Interviewer: The target is an ATP-binding protein from Enterobacterales, with this sequence: MANVFDNMAGRMDELTAKRLGRTVTINGDEHIAVESHLLPELGPVAGDGINLVIFSAGYQSARGDEVIYKSQVYTVTRWLLFNGKPQIWIEEVTGDD

The starting design is an 89-residue minibinder: MKYYEEKMLKKAKENLDEKDYKKLKKIIEQVAELIAEIMDEFDDEISEKEKEDLFRKLMAYGLENFVFALGTSETEKVMYMIIDEILLP

This is the structural model for those sequences.
């Protein structure tokens, strides 16, 4: 049995996403994300990448995922789990291919 | 619940400049508001005895969820000081 704290914490995540989240599109699917400005958990993070924590269910992160956020296209360069939620680093697609 | 909120705000004000204090204050207030709503939703599932402990645990959980919005490592340090000294001593 999940304890009542776990259920309440899950409800808190739902409300946080609803009130503070922004819609993003990842590989053509809609998700809810909150921008992260955290210090890197894995050591120094060079550069100007955007960090998002994904609060919606059903997203399995992978490097190279296409992200549309604030009407711009990005690619996932790194990811980890944060409080059981995907945290992704994204960089703008500049066309230097 | 007001008691813990007042203690957290006092600790934040004592340890941060006005700009960083206002950021953390807003987050503390937003998390407290969420907890109040969730407590009402779960009123039939929790006893009065449990409410204080659940408030502290949920506040710590909620603050950590917003650590990415704090903007500076100094504010993050103070947030964890609040968690360690007031919420989960």
């Amino acid at each position: 049995m999940a304890n009542v704290f776990d259920n309440m914490a899950g409800r808190m995540d739902e409300l946080t996403a609803k009130r503070l989240g922004r819609t993003v599109t990842i590989n053509g699917d809609e998700h809810i994300a909150v921008e992260s400005h955290l210090l890197p958990e894995l050591g120094p993070v060079a550069g100007d990448g955007i960090n998002l924590v994904i609060f919606s269910a059903g997203y399995q992160s992978a490097r190279g995922d296409e992200v549309i956020y604030k009407s711009q296209v990005y690619t996932v360069t790194r990811w980890l789990l944060f409080n059981g939620k995907p945290q992704i680093w994204i960089e703008e697609v500049t066309g230097d291919d | 619940m007001k008691y813990y909120e007042e203690k957290m705000l006092k600790k934040a004000k004592e340890n941060l400049d006005e700009k960083d204090y206002k950021k953390l204050k807003k987050i503390i207030e937003q998390v407290a508001e969420l907890i109040a709503e969730i407590m009402d939703e779960f009123d039939d599932e929790i006893s009065e005895k449990e409410k204080e402990d659940l408030f502290r645990k949920l506040m710590a959980y909620g603050l950590e969820n917003f650590v990415f919005a704090l903007g500076t490592s100094e504010t993050e340090k103070v947030m964890y000081m609040i968690i360690d000294e007031i919420l989960l001593p």

How does it sit?

Designer: Its second and third helices lie against a helical stretch of the target. Binder Ile38, Phe42, Leu54 and Leu58 cover a hydrophobic strip around target Phe5, Met8 and Met12. Binder Glu37 and Glu41 pair with target Arg19 and Arg11, while binder Tyr61 and Asn65 hydrogen-bond to target Asp13. All structures and mutation effects here are computed, not measured.

Interviewer: Binder Glu41 makes that salt bridge with target Arg11. How would you categorise Glu41 to Asp?

Designer: Affinity-neutral, by prediction, so the start remains the baseline. Aspartate keeps the bridge, suggesting that a shorter acid can do the job.

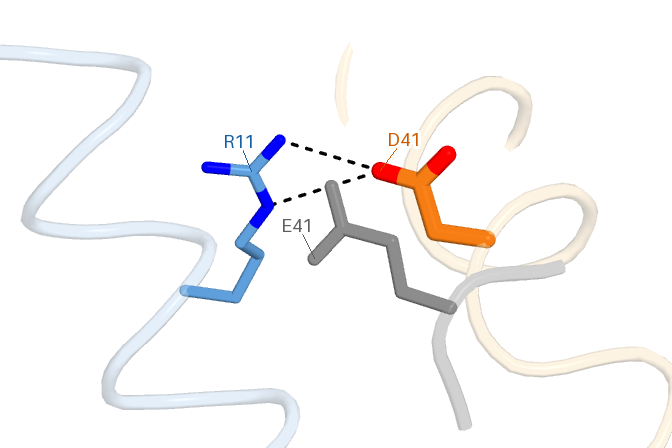
Binder Glu41 to Asp beside target Arg11, with the old side chain gray, the new one orange and the target blue. Each close-up shows one of several predicted models, with close polar atoms joined by dashes; only those that persist from model to model count as bonds in the text.

Interviewer: Binder Glu64, in helix 3, grazes target Phe82. Does Glu64 to Lys retain less affinity than the baseline?

Designer: No, it is predicted to hold more, and becomes the baseline. Lysine rests against target Asn83, and binder Asn65 gains contact with target Phe55. A long, positive side chain may suit this spot better than an acid.

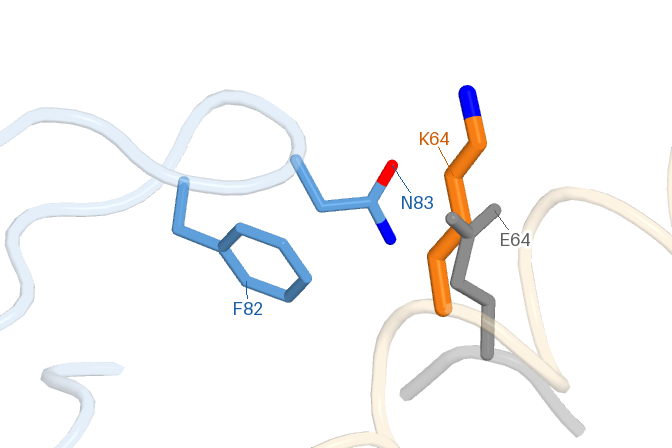
Binder Glu64 to Lys, with target Phe82 and Asn83.

Interviewer: Binder Glu33, in helix 2, has no lasting target contact. How would binding shift with Glu33 to Tyr?

Designer: It is not expected to shift. Tyrosine finds no steady partner either, and the baseline stays.

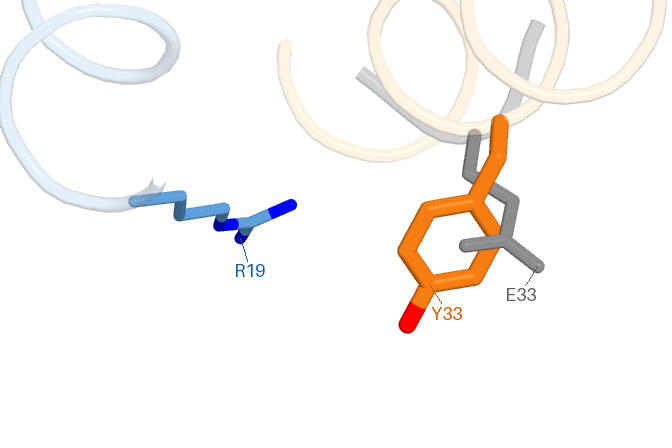
Binder Glu33 to Tyr, with target Arg19.

Interviewer: Binder Val31, in helix 2, brushes target Met12. How does Val31 to Ile fare?

Designer: About equally in the prediction, so valine stays. Isoleucine also only brushes that methionine, so its extra carbon probably buries little.

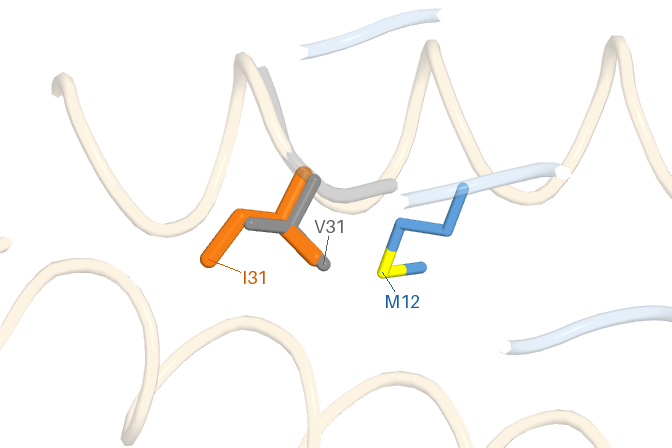
Binder Val31 to Ile, with target Met12.

Interviewer: Binder Leu54, in helix 3, lies against target Phe5 and Met8. True or false: with Leu54 to Met, the design binds less well.

Designer: False; predicted binding is about as good, and leucine stays. Methionine keeps only target Phe5, and binder Leu58 loses target Ala9, apparently at little cost.

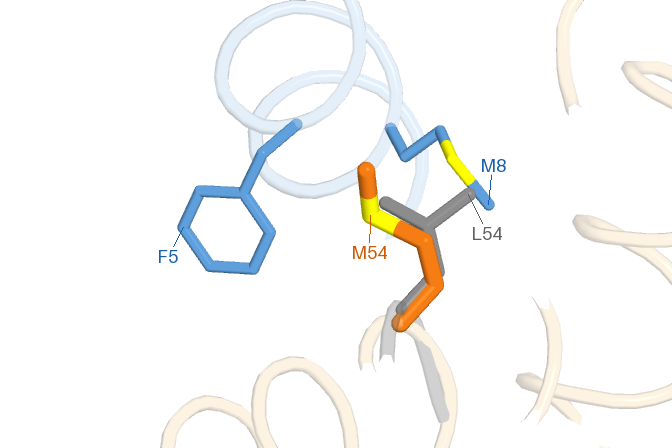
Binder Leu54 to Met, with target Phe5 and Met8.

Interviewer: Binder Tyr80, in helix 4, lacks a steady target partner. Which category fits Tyr80 to Val?

Designer: Affinity-neutral, as modelled, and it isn't kept. Valine has no partner either. Binder Phe68 gains target Trp89, while binder Asn65 loses target Phe55.

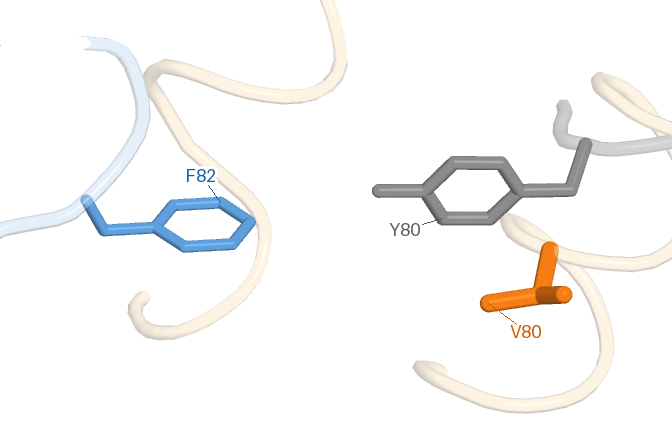
Binder Tyr80 to Val, with target Phe82.

Interviewer: Binder Asp17 sits in a loop, clear of the target. Does Asp17 to Ser retain less affinity?

Designer: No, it is predicted to retain about the same, leaving the baseline unchanged. Serine is presumably too distant to matter.

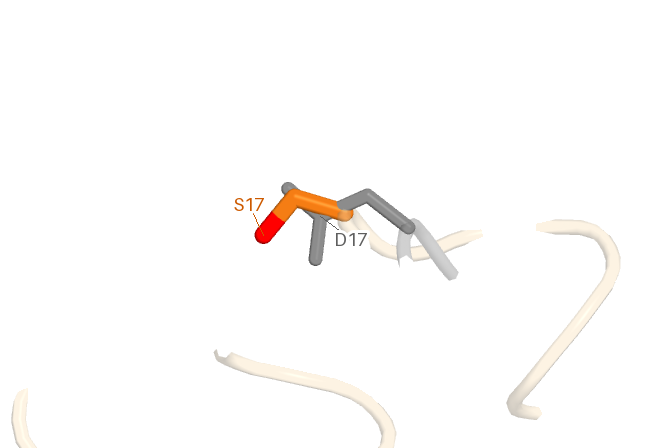
Binder Asp17 to Ser, with no target residue near enough to draw.

Interviewer: Binder Ile35, in helix 2, presses on target Met12. How would binding shift with Ile35 to Val?

Designer: It is expected to strengthen, and this design becomes the baseline. Valine only skims the methionine and binder Leu58 loses target Ala9, but binder Asn65 now meets target Thr16 and hydrogen-bonds to it. Less bulk may let the helices settle differently.

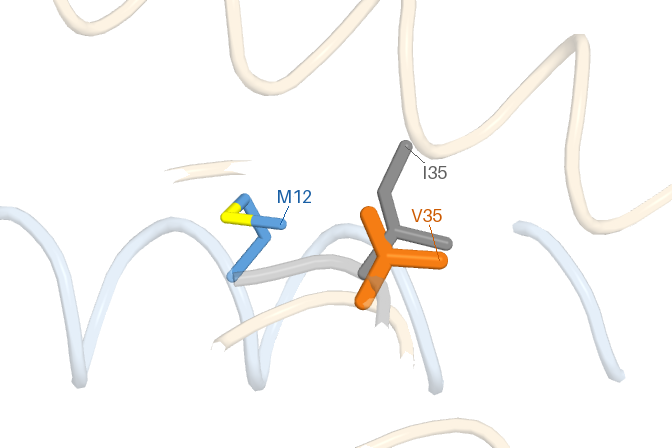
Binder Ile35 to Val, with target Met12.

Interviewer: Binder Leu58, in helix 3, nestles among target Phe5, Met8 and Met12. How does Leu58 to Tyr fare?

Designer: Far worse in the prediction, so leucine stays. Tyrosine touches target Phe5, Met8 and Ala9 and hydrogen-bonds to the Phe5 backbone, but loses Met12. A large ring with a polar tip probably fits this hydrophobic patch poorly.

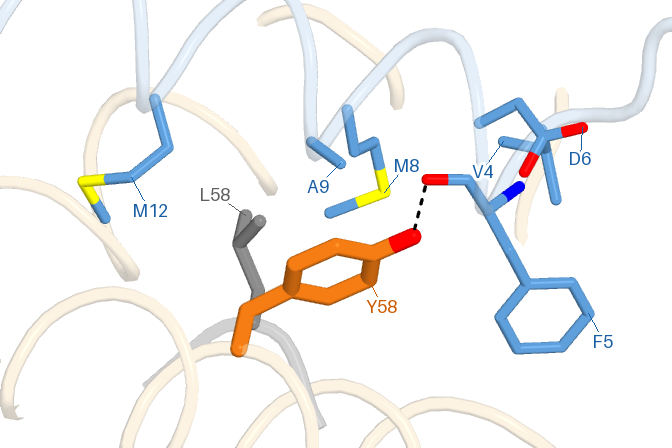
Binder Leu58 to Tyr, with target residues including Phe5, Met8, Ala9 and Met12.

Interviewer: Binder Tyr61, in helix 3, touches target Ala9 and Met12 and hydrogen-bonds to target Asp13, Asn83 and Lys85. True or false: Tyr61 to Ile weakens binding.

Designer: False; computed binding is similar, though tyrosine stays. Isoleucine loses the side-chain hydrogen bonds, keeps its backbone bond to target Asn83 and contacts target Phe5 and Ala9. Binder Phe68 gains target Ser36, Asn51 and Leu52, which may compensate.

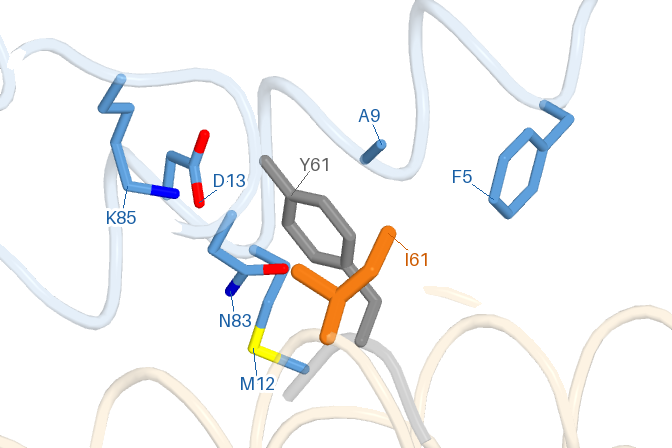
Binder Tyr61 to Ile, with target Phe5, Ala9, Met12, Asp13, Asn83 and Lys85.

Interviewer: Binder Ser73, in helix 4, hydrogen-bonds to the target's Glu41. How would you categorise Ser73 to Lys?

Designer: As predicted to be affinity-neutral, so serine stays. Lysine leans on that glutamate without forming a salt bridge, seemingly an even trade.

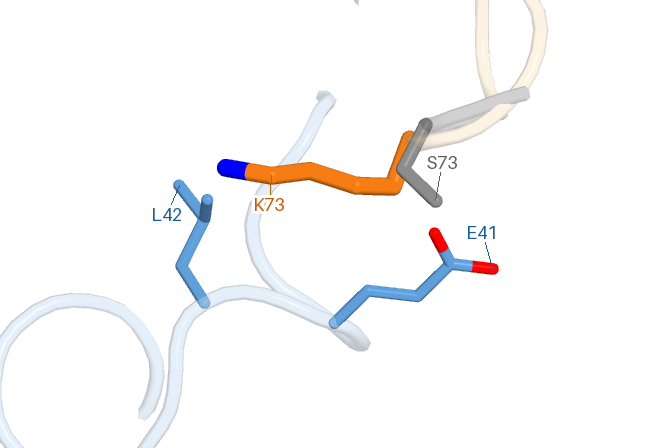
Binder Ser73 to Lys, with target Glu41 and Leu42.

Interviewer: Binder Ile46, in a loop, contacts target Met8. Does Ile46 to Val retain less affinity?

Designer: No, modelled affinity is about the same, and the baseline holds. Valine leaves the methionine and just grazes target Val4, so this loop contact looks dispensable.

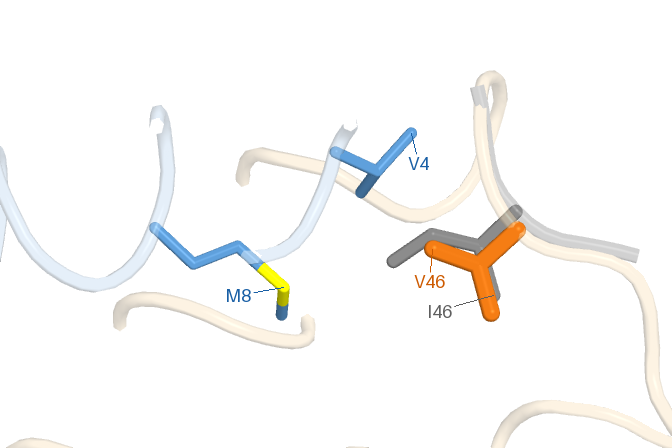
Binder Ile46 to Val, with target Val4 and Met8.

Interviewer: Binder Lys64 rests against target Asn83. How would binding shift with Lys64 to Gln?

Designer: It is predicted to weaken, so lysine stays. Glutamine still touches that asparagine, but binder Ile46 and Leu54 lose target Met8. Since lysine outranks both glutamate and glutamine, its charge or reach may matter.

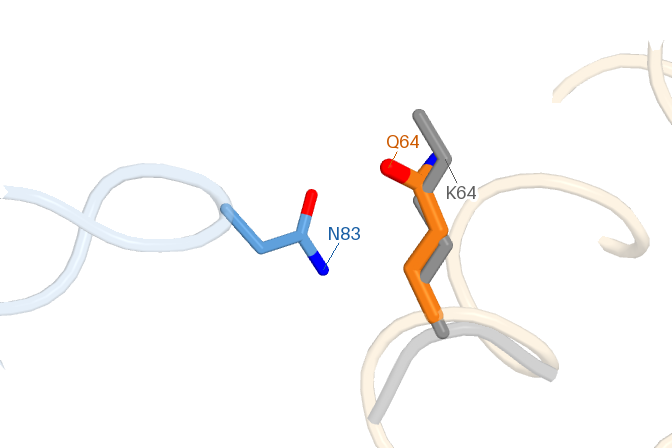
Binder Lys64 to Gln, with target Asn83.

Interviewer: Binder Leu58 sits among target Phe5, Met8 and Met12. How does Leu58 to Phe fare?

Designer: Worse, by prediction, and it is set aside. Phenylalanine keeps those partners and adds target Ala9, but binder Lys57 loses target Phe5. Taken with tyrosine, this suggests that aromatic rings crowd the site.

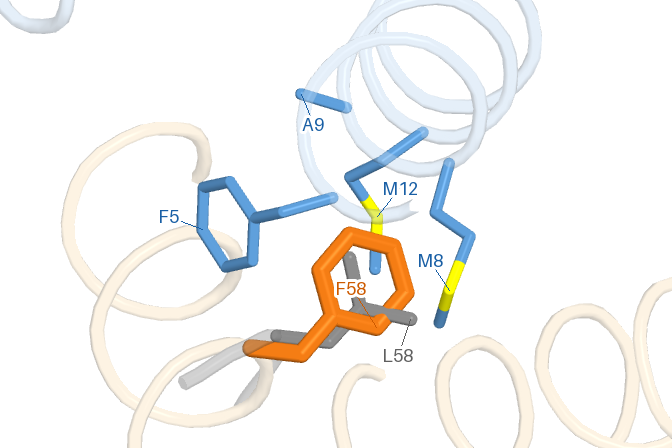
Binder Leu58 to Phe, with target Phe5, Met8, Ala9 and Met12.

Interviewer: Binder Asn65, in helix 3, touches target Phe55 and hydrogen-bonds to target Asp13, Thr16, Asn83 and Lys85. True or false: with Asn65 to Gln, the design binds less well.

Designer: False; it is predicted to bind better and becomes the baseline. Glutamine keeps those bonds and reaches target Phe82, which binder Val67 releases. Binder Lys64 now hydrogen-bonds to target Asn83, and binder Phe66 and Phe68 gain target Arg19 and Glu35, respectively. The extra length may let the polar network sit more comfortably.

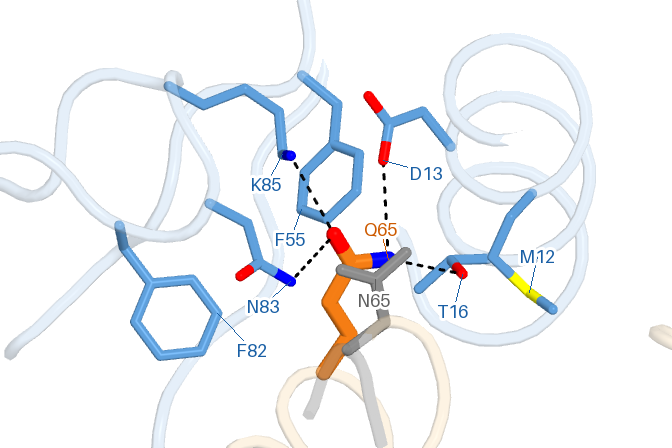
Binder Asn65 to Gln, with target residues including Asp13, Thr16, Phe55, Phe82, Asn83 and Lys85.

Interviewer: Binder Glu41, in helix 2, still pairs with target Arg11. Which category fits Glu41 to Tyr?

Designer: Strongly affinity-reducing, as computed, so glutamate stays. Tyrosine finds no stable contact, and binder Tyr61 and Gln65 lose hydrogen bonding to target Asn83. Since aspartate is tolerated, the negative charge probably matters.

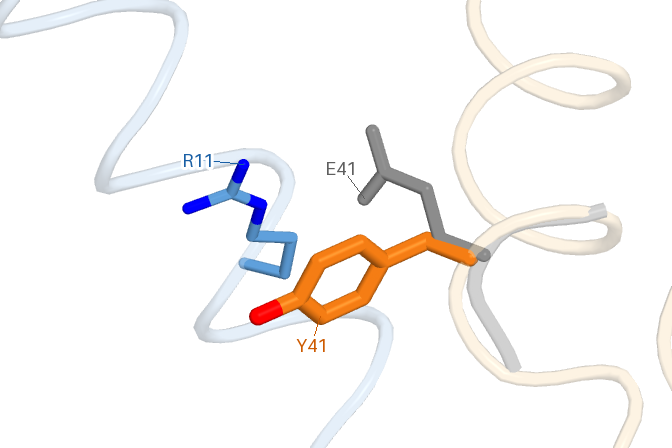
Binder Glu41 to Tyr beside target Arg11, with the old binder overlaid on the new pose.

Interviewer: Binder Ser73 now only skims target Leu38 and Glu41. Does Ser73 to Asn retain less affinity?

Designer: No, it is expected to retain about the same, and isn't adopted. Asparagine hydrogen-bonds to the backbone of target Leu39, perhaps merely replacing a bond to water.

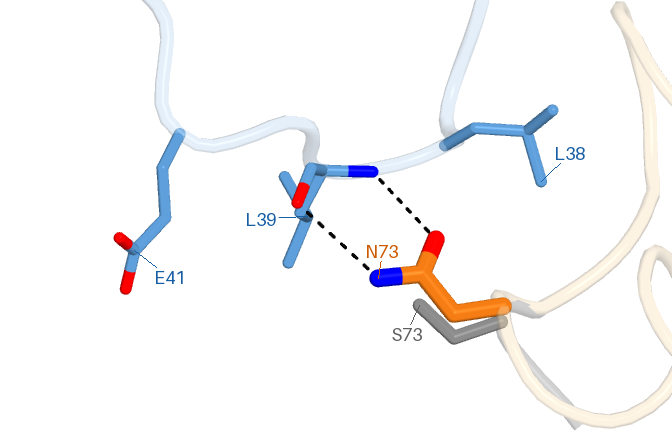
Binder Ser73 to Asn, with target Leu38, Leu39 and Glu41.

Interviewer: Binder Gln30, in helix 2, brushes target Arg19. How would binding shift with Gln30 to Tyr?

Designer: It is predicted to weaken sharply, so glutamine stays. Tyrosine scarcely reaches target Leu20. Target Arg19 trades binder Leu34 for a salt bridge with binder Glu37, and binder Tyr61 and Lys64 lose hydrogen bonding to target Asn83. The ring may disturb the fit, though its own contacts don't explain so large a drop.

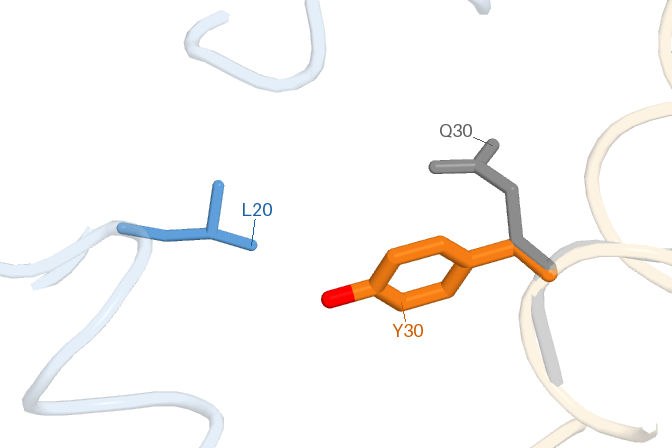
Binder Gln30 to Tyr beside target Leu20, with the old binder overlaid on the new pose.

Interviewer: Starting from that same light contact with target Arg19, how does binder Gln30 to Glu fare?

Designer: About equally in the prediction, so the baseline stands. Glutamate forms a salt bridge with the arginine, but the cost of shedding water may cancel the benefit.

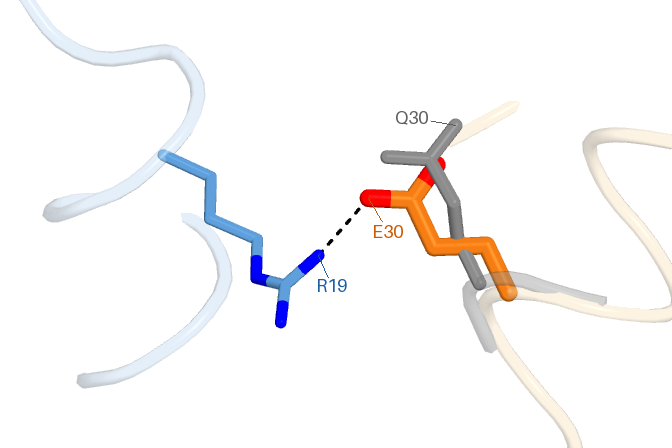
Binder Gln30 to Glu, with target Arg19.

Interviewer: Which design ranks best overall?

Designer: The one carrying Glu64 to Lys, Ile35 to Val and Asn65 to Gln. It ranks far above the start, with a confidently predicted interface. Its sequence is: MKYYEEKMLKKAKENLDEKDYKKLKKIIEQVAELVAEIMDEFDDEISEKEKEDLFRKLMAYGLKQFVFALGTSETEKVMYMIIDEILLP

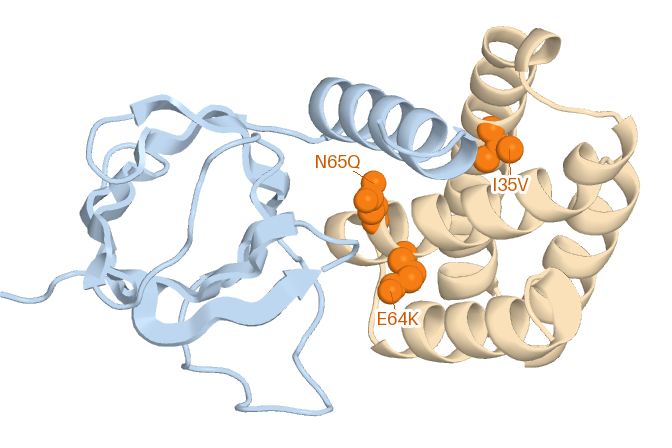
The final complex, with the target pale blue, the binder pale orange and side chains that differ from the start as orange spheres.

Interviewer: What does this target want from a binder?

Designer: The predictions favor hydrophobic cover over target Phe5, Met8, Met12 and Leu15, supplied here by binder Leu34, Ile38, Phe42, Leu54 and Leu58, with a compact valine at binder position 35. Binder Phe66 extends that cover to target Leu20, and binder Phe68 to the target's strands.

They also favor an acid at binder position 41 facing target Arg11, lysine at 64 beside target Asn83, and glutamine at 65 linking target Asp13, Thr16, Asn83 and Lys85. They argue against aromatic rings at binder position 58 and tyrosine at 30 or 41. An added hydrogen bond or salt bridge, as at binder positions 73 and 30, does not by itself promise better predicted binding.